# Fitting a minibinder to an AraC family regulator

How can a small protein hold on to a surface where greasy patches lie among charged side chains? This site, on an AraC family transcriptional regulator from Pseudomonadota, mixes leucine, valine and phenylalanine with arginine and glutamate. A binder has to cover the nonpolar parts without stranding the charges.

Target sequence: MLGGPLGPALRQVGLPESHAARIGRATAWIREHYAETLRVADLAALARMSPASFHRHFKAVTTMTPVQFQKQVRLHEARRLLLGAGDVAGVGYAIGYESPSQFSRDYRRLFGAPPGRDGAAIRARLTAEPTLP

Starting design: MSNEEIEREIERLRREVEEIRRARGSPEYRRRAREVLRKVVELLRVSGYGMPLPDFPHPDFNLIMADFYLELAEKLLEIRRRLRR

Here is the predicted structure of the unmutated complex.
Amino acid sequence: MLGGPLGPALRQVGLPESHAARIGRATAWIREHYAETLRVADLAALARMSPASFHRHFKAVTTMTPVQFQKQVRLHEARRLLLGAGDVAGVGYAIGYESPSQFSRDYRRLFGAPPGRDGAAIRARLTAEPTLP
Amino acid sequence: MSNEEIEREIERLRREVEEIRRARGSPEYRRRAREVLRKVVELLRVSGYGMPLPDFPHPDFNLIMADFYLELAEKLLEIRRRLRR
């Protein structure tokens, strides 16, 4: 029970959990398990919402569906993995794609370049020496 | 930026995200959440990981994504250290 001098302040400021905070738990889970098949019922339970309410509020907070958000996480992770290896198809499979062509299409849509070319460009920038004054 | 400068900036921005989150409800919350996301995306850009600044309308989501991008920046720093050895 939130009694005492701090209890009323907590009730007014932070006790009602926002939908965004609830969605945050689901996004954190997706970040940790991005390569796995999403289970909407489990995500909704993490957010303490029914599945229907979860879908609505996830879209309201993120402007995406949970699958679309997972795709963003997957593609950022893929971009990181491409910096170490040259195997584009292997990276696509590692992050949960079943089709290398779908992976490349989604990647280009998000980052503006095909994965092989983009990975090489970023790797070159990461290895460049800073210019000293 | 050197690897040490990047590391210090990651730590500073993580503290800033937490400070903003703890001040949820303040009049500056929306502005500060957007600002810290911009700083994190800029850190990625100067580290070699260019991306456009996303436009997320919900300030809580700006902080969620700032956390995500900071974790990514830390992983990129590890790669930079290996590639420069």
């Amino acid at each position: 029970m939130l009694g005492g001098p701090l209890g009323p302040a907590l009730r007014q400021v932070g006790l009602p959990e926002s939908h965004a905070a609830r969605i945050g738990r689901a996004t954190a889970w997706i970040r940790e398990h991005y390569a796995e098949t999403l289970r909407v019922a489990d995500l909704a339970a993490l957010a303490r919402m029914s599945p229907a309410s979860f879908h609505r509020h996830f879209k309201a907070v993120t402007t995406m569906t949970p699958v679309q958000f997972q795709k963003q996480v997957r593609l950022h992770e893929a971009r990181r993995l491409l910096l170490g290896a040259g195997d584009v198809a292997g990276v696509g499979y590692a992050i949960g794609y079943e089709s290398p062509s779908q992976f490349s299409r989604d990647y280009r849509r998000l980052f503006g370049a095909p994965p092989g070319r983009d990975g090489a460009a970023i790797r070159a920038r990461l290895t460049a020496e800073p210019t000293l004054p | 930026m050197s690897n040490e400068e990047i590391e210090r900036e990651i730590e500073r921005l993580r503290r800033e995200v937490e400070e903003i989150r703890r001040a949820r409800g303040s009049p500056e919350y929306r502005r500060r959440a957007r600002e810290v996301l911009r700083k994190v995306v800029e850190l990625l850009r100067v580290s070699g990981y260019g991306m456009p600044l996303p436009d997320f309308p919900h300030p809580d989501f700006n902080l969620i994504m700032a956390d995500f991008y900071l974790e990514l920046a830390e992983k990129l720093l590890e790669i930079r250290r290996r590639l420069r050895r």

The 85-residue binder meets the target through its third helix and the adjoining loops. All structures and binding outcomes here are computed, with no experiment behind them.

## 1. R84P

What is the expected effect of R84P on binding?

Result: It is likely comparable to the starting design, which stays the best so far. Binder Arg84, near the chain's end, forms a salt bridge with target Glu129, whereas proline only grazes target Thr127. Binder Arg80 gains a hydrogen bond to the backbone of target Leu126, which may offset the loss.

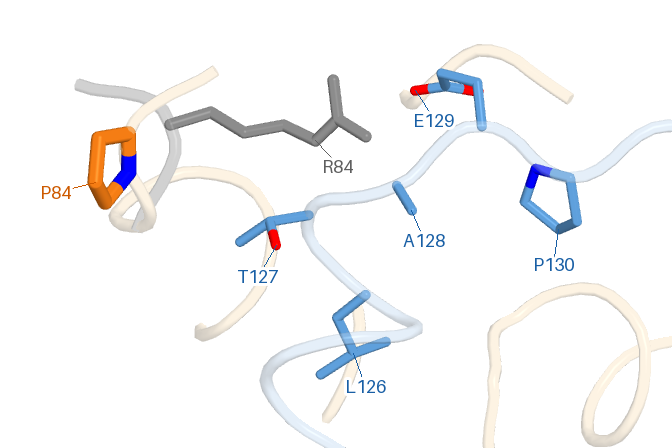
R84P is shown near target Leu126, Thr127 and Glu129, with the old side chain gray, the new one orange and target residues blue. Each close-up shows one of several predicted models, with close polar atoms joined by dashes; the text follows the consensus of the predictions, so the two can differ.

## 2. G48L and D60I

Do G48L and D60I reduce predicted binding?

Result: Yes, they reduce it, and both are dropped. In the binder's loop, Leu48 trades glycine's backbone hydrogen bond to target Arg125 for packing on target Leu126, and neighboring Tyr49 stops packing on target His76. In the third helix, Ile60 rests on target Ala20 as aspartate does. The loop may miss glycine's flexibility, but neither mutation is tested alone.

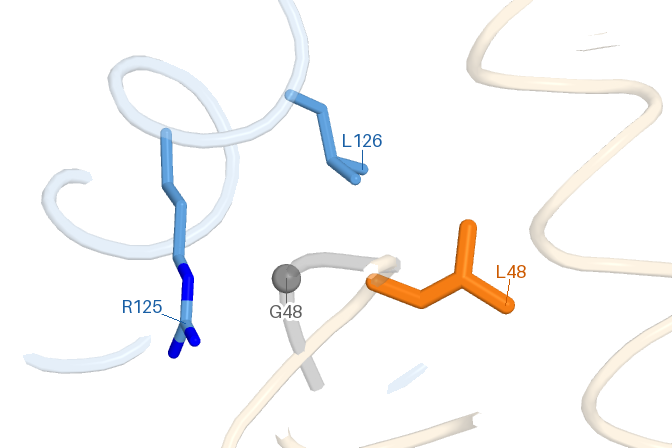
G48L is shown with target Arg125 and Leu126.

## 3. I79V

Is the I79V variant predicted to bind more strongly?

Result: Yes, it appears to, and it becomes the best design so far. Ile79, in the binder's third helix, packs on target Arg80 and Leu83. Valine, one carbon smaller, keeps only Leu83. It may fit more comfortably, though the contacts alone do not explain the gain.

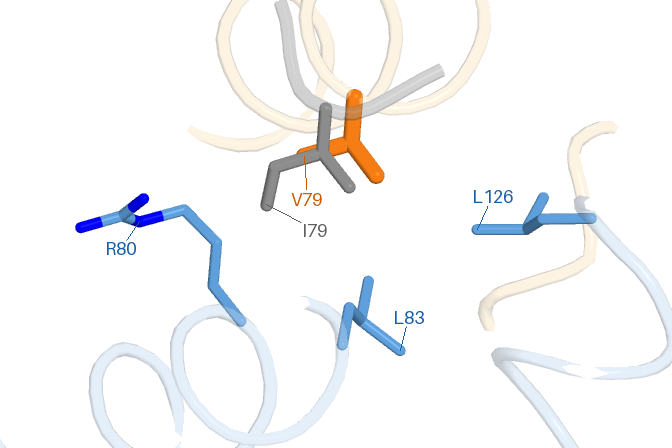
I79V is shown with target Arg80, Leu83 and Leu126.

## 4. G50P and L76F

How are G50P and L76F expected to affect binding?

Result: Binding likely improves, and both join I79V in the best design so far. In the binder's loop, Pro50 keeps glycine's backbone hydrogen bond to target Arg79 and adds packing on that residue and on target Ile122. In the third helix, Leu76 hardly reaches target Leu83, while Phe76 lies against Leu83, Ile122 and Leu126.

Both rings plausibly cover more nonpolar surface, though the credit cannot be divided. The gain comes despite losses elsewhere, including binder Gly48's hydrogen bond to target Arg125.

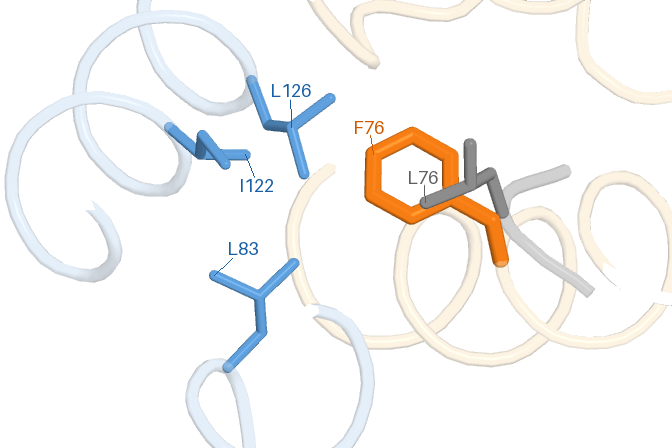
L76F is shown with target Leu83, Ile122 and Leu126.

## 5. H58N

Does H58N weaken predicted binding?

Result: No, binding holds, and the best design so far is unchanged. At this binder loop position, asparagine packs on target Val61 just as histidine does, so the ring seems unnecessary.

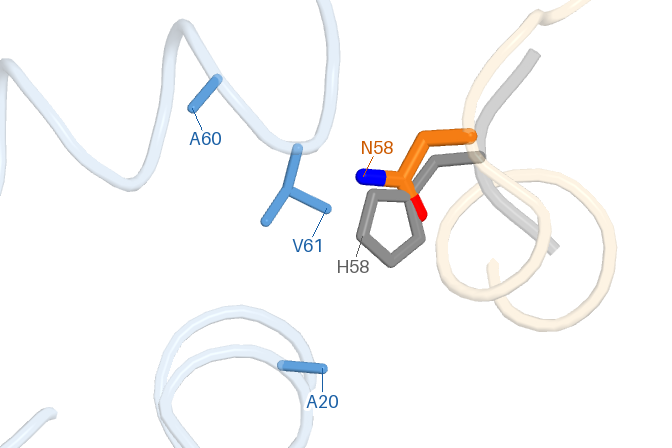
H58N is shown with target Ala20, Ala60 and Val61.

## 6. R84Q

Is the R84Q variant predicted to bind more tightly?

Result: No, it appears comparable and is not kept. Binder Arg84 now hydrogen-bonds to the backbone of target Leu126 and packs on Glu129. Glutamine retains only the hydrogen bond. Together with the proline variant, this suggests that the position needs no positive charge.

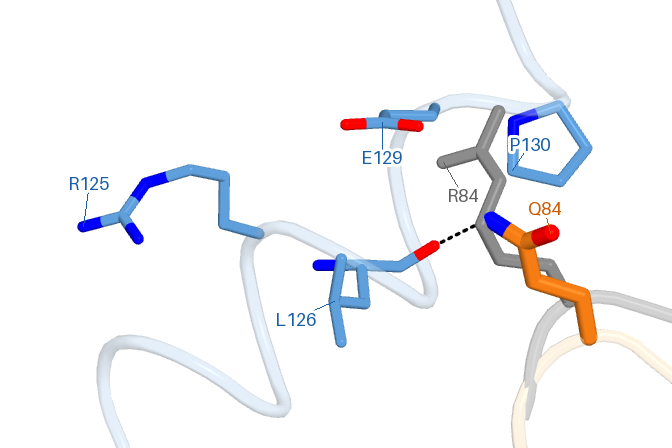
R84Q is shown with target Arg125, Leu126 and Glu129.

## 7. I20V

What outcome is expected from I20V?

Result: Binding is likely comparable to that of the best design so far, so Ile20 stays. Neither side chain makes steady contact with the target from the binder's first helix, which probably explains why the trim matters little.

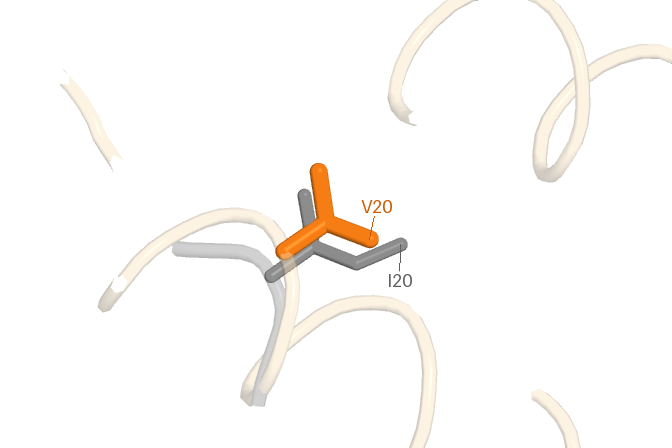
I20V is shown with no target residue near enough to draw.

## 8. Y49Q

Does Y49Q reduce predicted binding?

Result: Yes, it does, and Tyr49 stays. This binder loop tyrosine hydrogen-bonds to target His76 and packs on both His76 and Arg79. Glutamine merely brushes Arg79, and binder Pro50 slips off target Arg79 and Ile122 onto Arg125. An amide can form hydrogen bonds, but apparently cannot replace the broad ring and its well-placed hydroxyl.

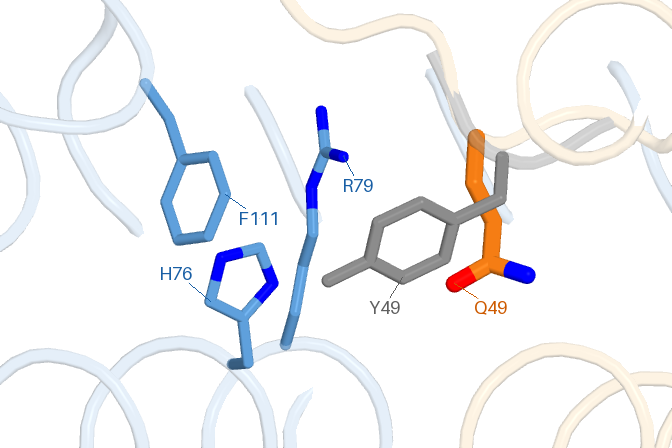
Y49Q is shown with target His76, Arg79 and Phe111.

## 9. P50K and M51N

Is the variant with P50K and M51N predicted to bind more strongly?

Result: No, it appears to bind far more weakly and is discarded. In the binder's loop, Lys50 loses proline's packing and backbone hydrogen bond, only skimming target Arg79 and Arg125. Asn51 exchanges methionine's faint touch on target His76 for packing and a hydrogen bond at target Phe111.

The binder shifts, and its Phe76 leaves target Ile122. A flexible, positive lysine among arginines is a plausible cause, though Asn51 may contribute.

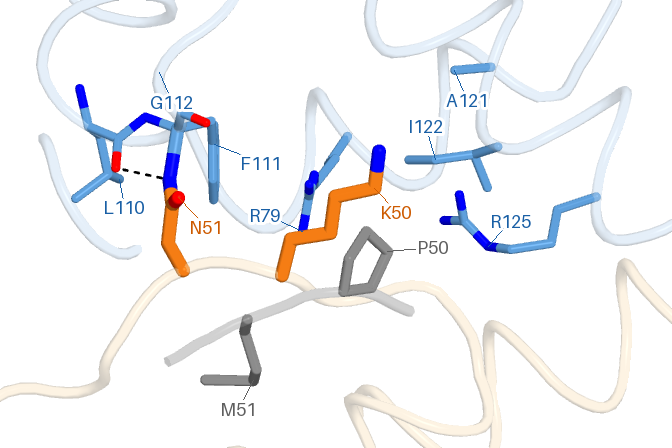
P50K and M51N are shown with target Arg79, Phe111, Ile122 and Arg125.

## 10. Y49E and F68I

What is the expected outcome of Y49E with F68I?

Result: Binding is likely much impaired, and neither is kept. The binder gives up its loop tyrosine's hold on target His76 and Arg79, along with the third-helix phenylalanine that packs on target Arg31, Val73 and His76. No reliable binding arrangement emerges, so new contacts cannot be described. Removing both rings around His76 may be too much.

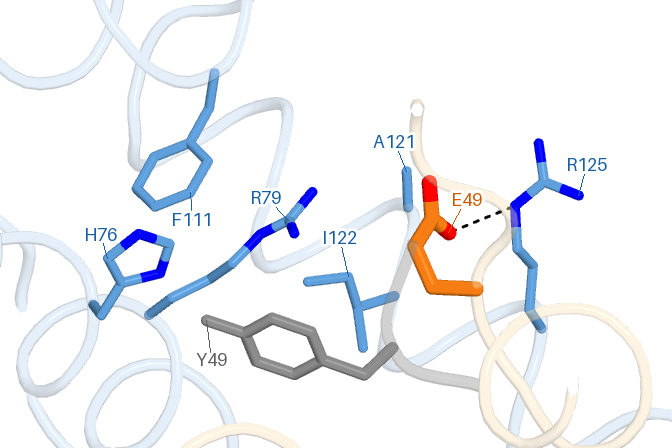
Y49E is shown with target His76, Arg79 and Phe111.

## 11. F68E

Does F68E lower predicted binding?

Result: Yes, it lowers it, and Phe68 stays. Binder Glu68 forms a salt bridge with target Arg31 and still packs against it, but abandons target Val73 and His76, and the binder shifts. The charge pair apparently cannot repay the lost ring packing.

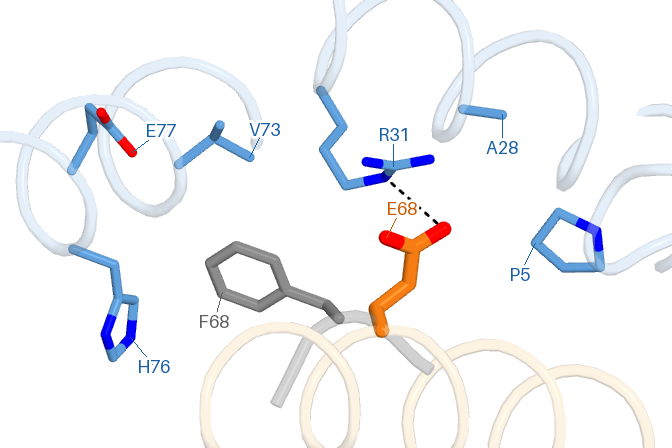
F68E is shown with target Arg31, Val73 and His76.

## 12. F61T

Is the F61T variant predicted to bind more strongly?

Result: No, it appears comparable and is not adopted. Phe61, early in the binder's third helix, spans target Val61, Thr62, Met64 and Phe69. Threonine packs only on Thr62 but adds a hydrogen bond to the backbone of target Val61, while binder Met65 moves from target Phe69 to Met64. These changes may make up for the missing ring.

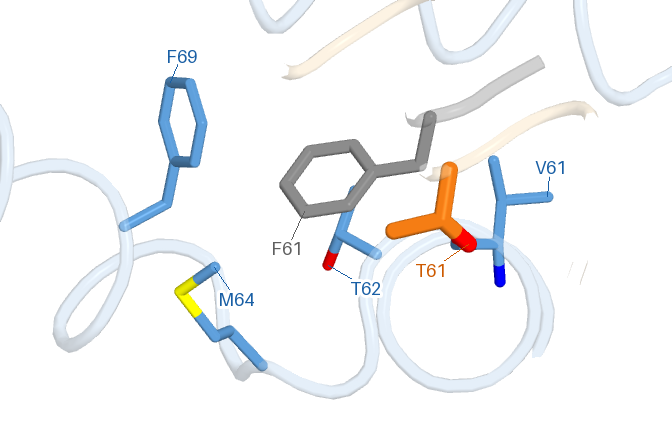
F61T is shown with target Val61, Thr62, Met64 and Phe69.

## 13. Y49I and V79Y

How is binding expected to respond to Y49I and V79Y?

Result: It is likely impaired, and both are dropped. Binder Ile49 packs on target Leu126 instead of His76 and Arg79. Binder Tyr79 keeps valine's contact with target Leu83 and adds Leu126, and the whole binder shifts. Greasy contacts elsewhere seem not to replace Tyr49, although the bulkier residue at 79 could share the blame.

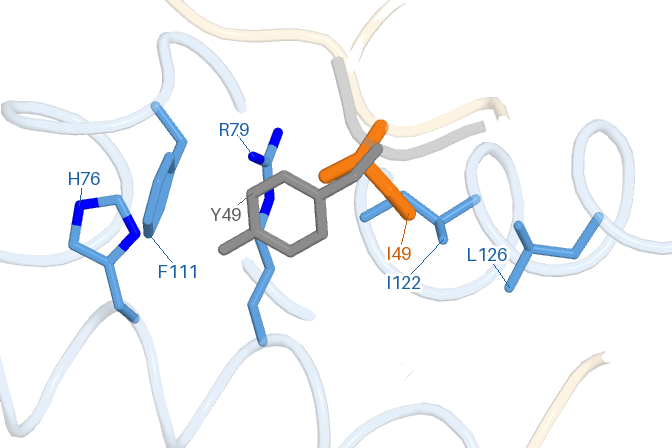
Y49I is shown with target His76, Arg79 and Leu126.

## 14. E18W and Y49E

Do E18W and Y49E reduce predicted binding?

Result: Yes, they do, and neither is carried forward. Position 18, in the binder's first helix, has no lasting target contact with either side chain. Binder Glu49 loses tyrosine's contacts and makes only a backbone hydrogen bond to target Arg79, with no salt bridge. The binder shifts, making Y49E the likelier cause. Its steeper fall in variant 10 suggests that F68I adds harm there.

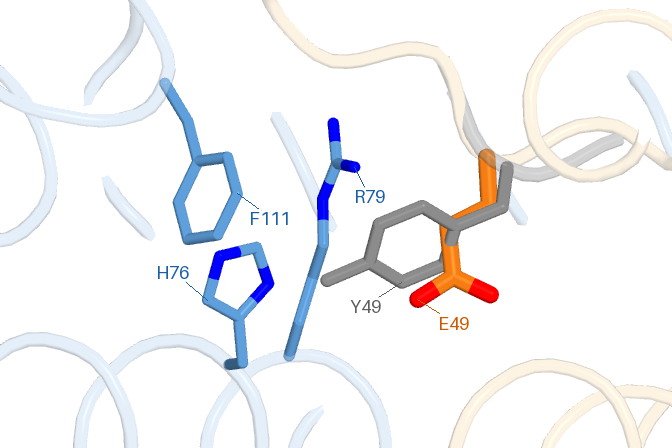
Y49E is shown with target His76, Arg79 and Phe111.

## 15. H58S and F68H

Is the variant with H58S and F68H predicted to bind more tightly?

Result: No, it appears to bind more weakly and is set aside. Binder Ser58 leaves target Val61 and just brushes Ala20. Binder His68 packs on and hydrogen-bonds to target Arg31 but, like glutamate, loses target Val73 and His76. A smaller, polar ring may suit this patch poorly, though the serine's effect cannot be separated.

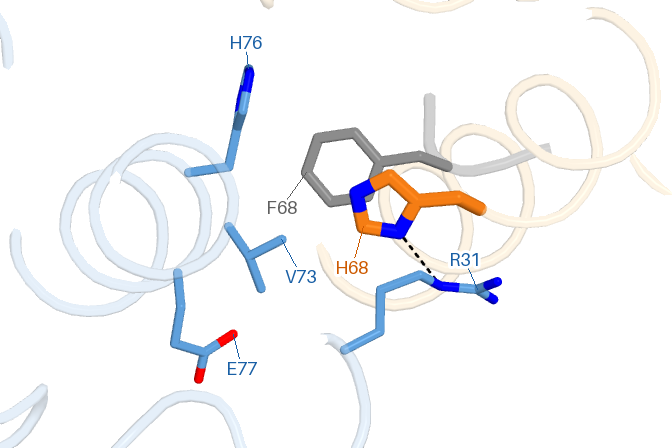
F68H is shown with target Arg31, Val73 and His76.

## 16. I64M and F68Y

What outcome is expected from I64M with F68Y?

Result: Binding is likely comparable, and the best design so far stands. In the binder's third helix, Met64 lies on target Gly24 as isoleucine does. Binder Tyr68 loses target His76 but keeps Arg31 and Val73. The binder shifts and its Pro50 loses packing, without an evident penalty. Covering Val73 may be what distinguishes tyrosine from glutamate and histidine here.

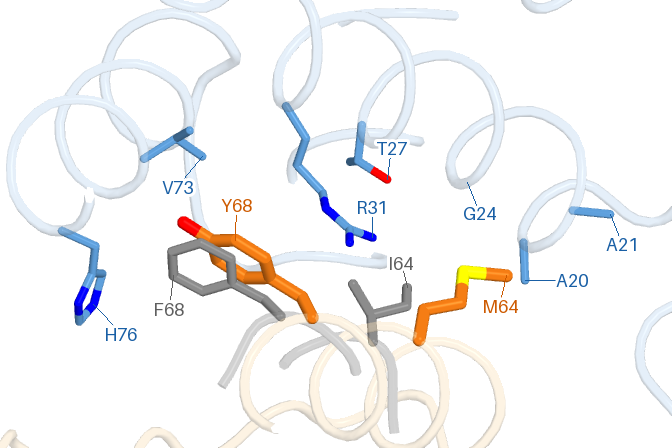
F68Y and I64M are shown with target Gly24, Arg31, Val73 and His76.

## 17. F61V

Does F61V reduce predicted binding?

Result: Yes, it reduces it greatly, and Phe61 stays. The binder's new valine packs on target Val61 and Thr62 but falls short of Met64 and Phe69. Threonine is about the same size and is tolerated, so size alone cannot explain this. Valine lacks the hydroxyl, and so probably loses the ring's packing with no hydrogen bond in return.

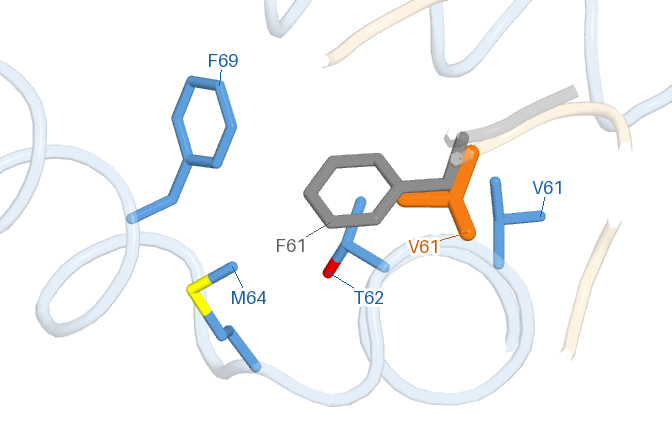
F61V is shown with target Val61, Thr62, Met64 and Phe69.

## The best design overall

The best design carries G50P, L76F and I79V. It is predicted to bind better than the starting design, with a confidently modelled interface.

Final sequence: MSNEEIEREIERLRREVEEIRRARGSPEYRRRAREVLRKVVELLRVSGYPMPLPDFPHPDFNLIMADFYLELAEKFLEVRRRLRR

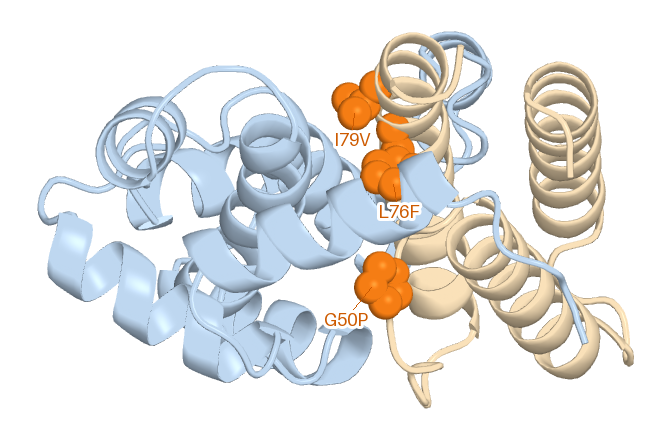
The final complex is shown with the target pale blue, the binder pale orange and the side chains that differ from the start as orange spheres.

## What this target wants

The predictions favor aromatic rings around target His76. Binder Tyr49 supplies packing and a hydrogen bond, and every variant replacing it fares worse. Binder position 68 suits phenylalanine, or apparently tyrosine, spanning target Arg31 and Val73. Position 61 takes either phenylalanine's broad packing or threonine's hydrogen bond.

Along target Arg79, Leu83, Ile122 and Leu126, the predictions favor binder Pro50 and Phe76, tested as a pair, with a compact valine at 79. Binder Glu71 and Lys75 form salt bridges with target Arg31 and Glu77, but their worth is untested. Binder positions 20, 58 and 84 tolerate the single mutations tried.

The predictions argue against valine at binder position 61, lysine and asparagine together at 50 and 51, and trading the ring at 49 or 68 for a charge, even beside a target arginine.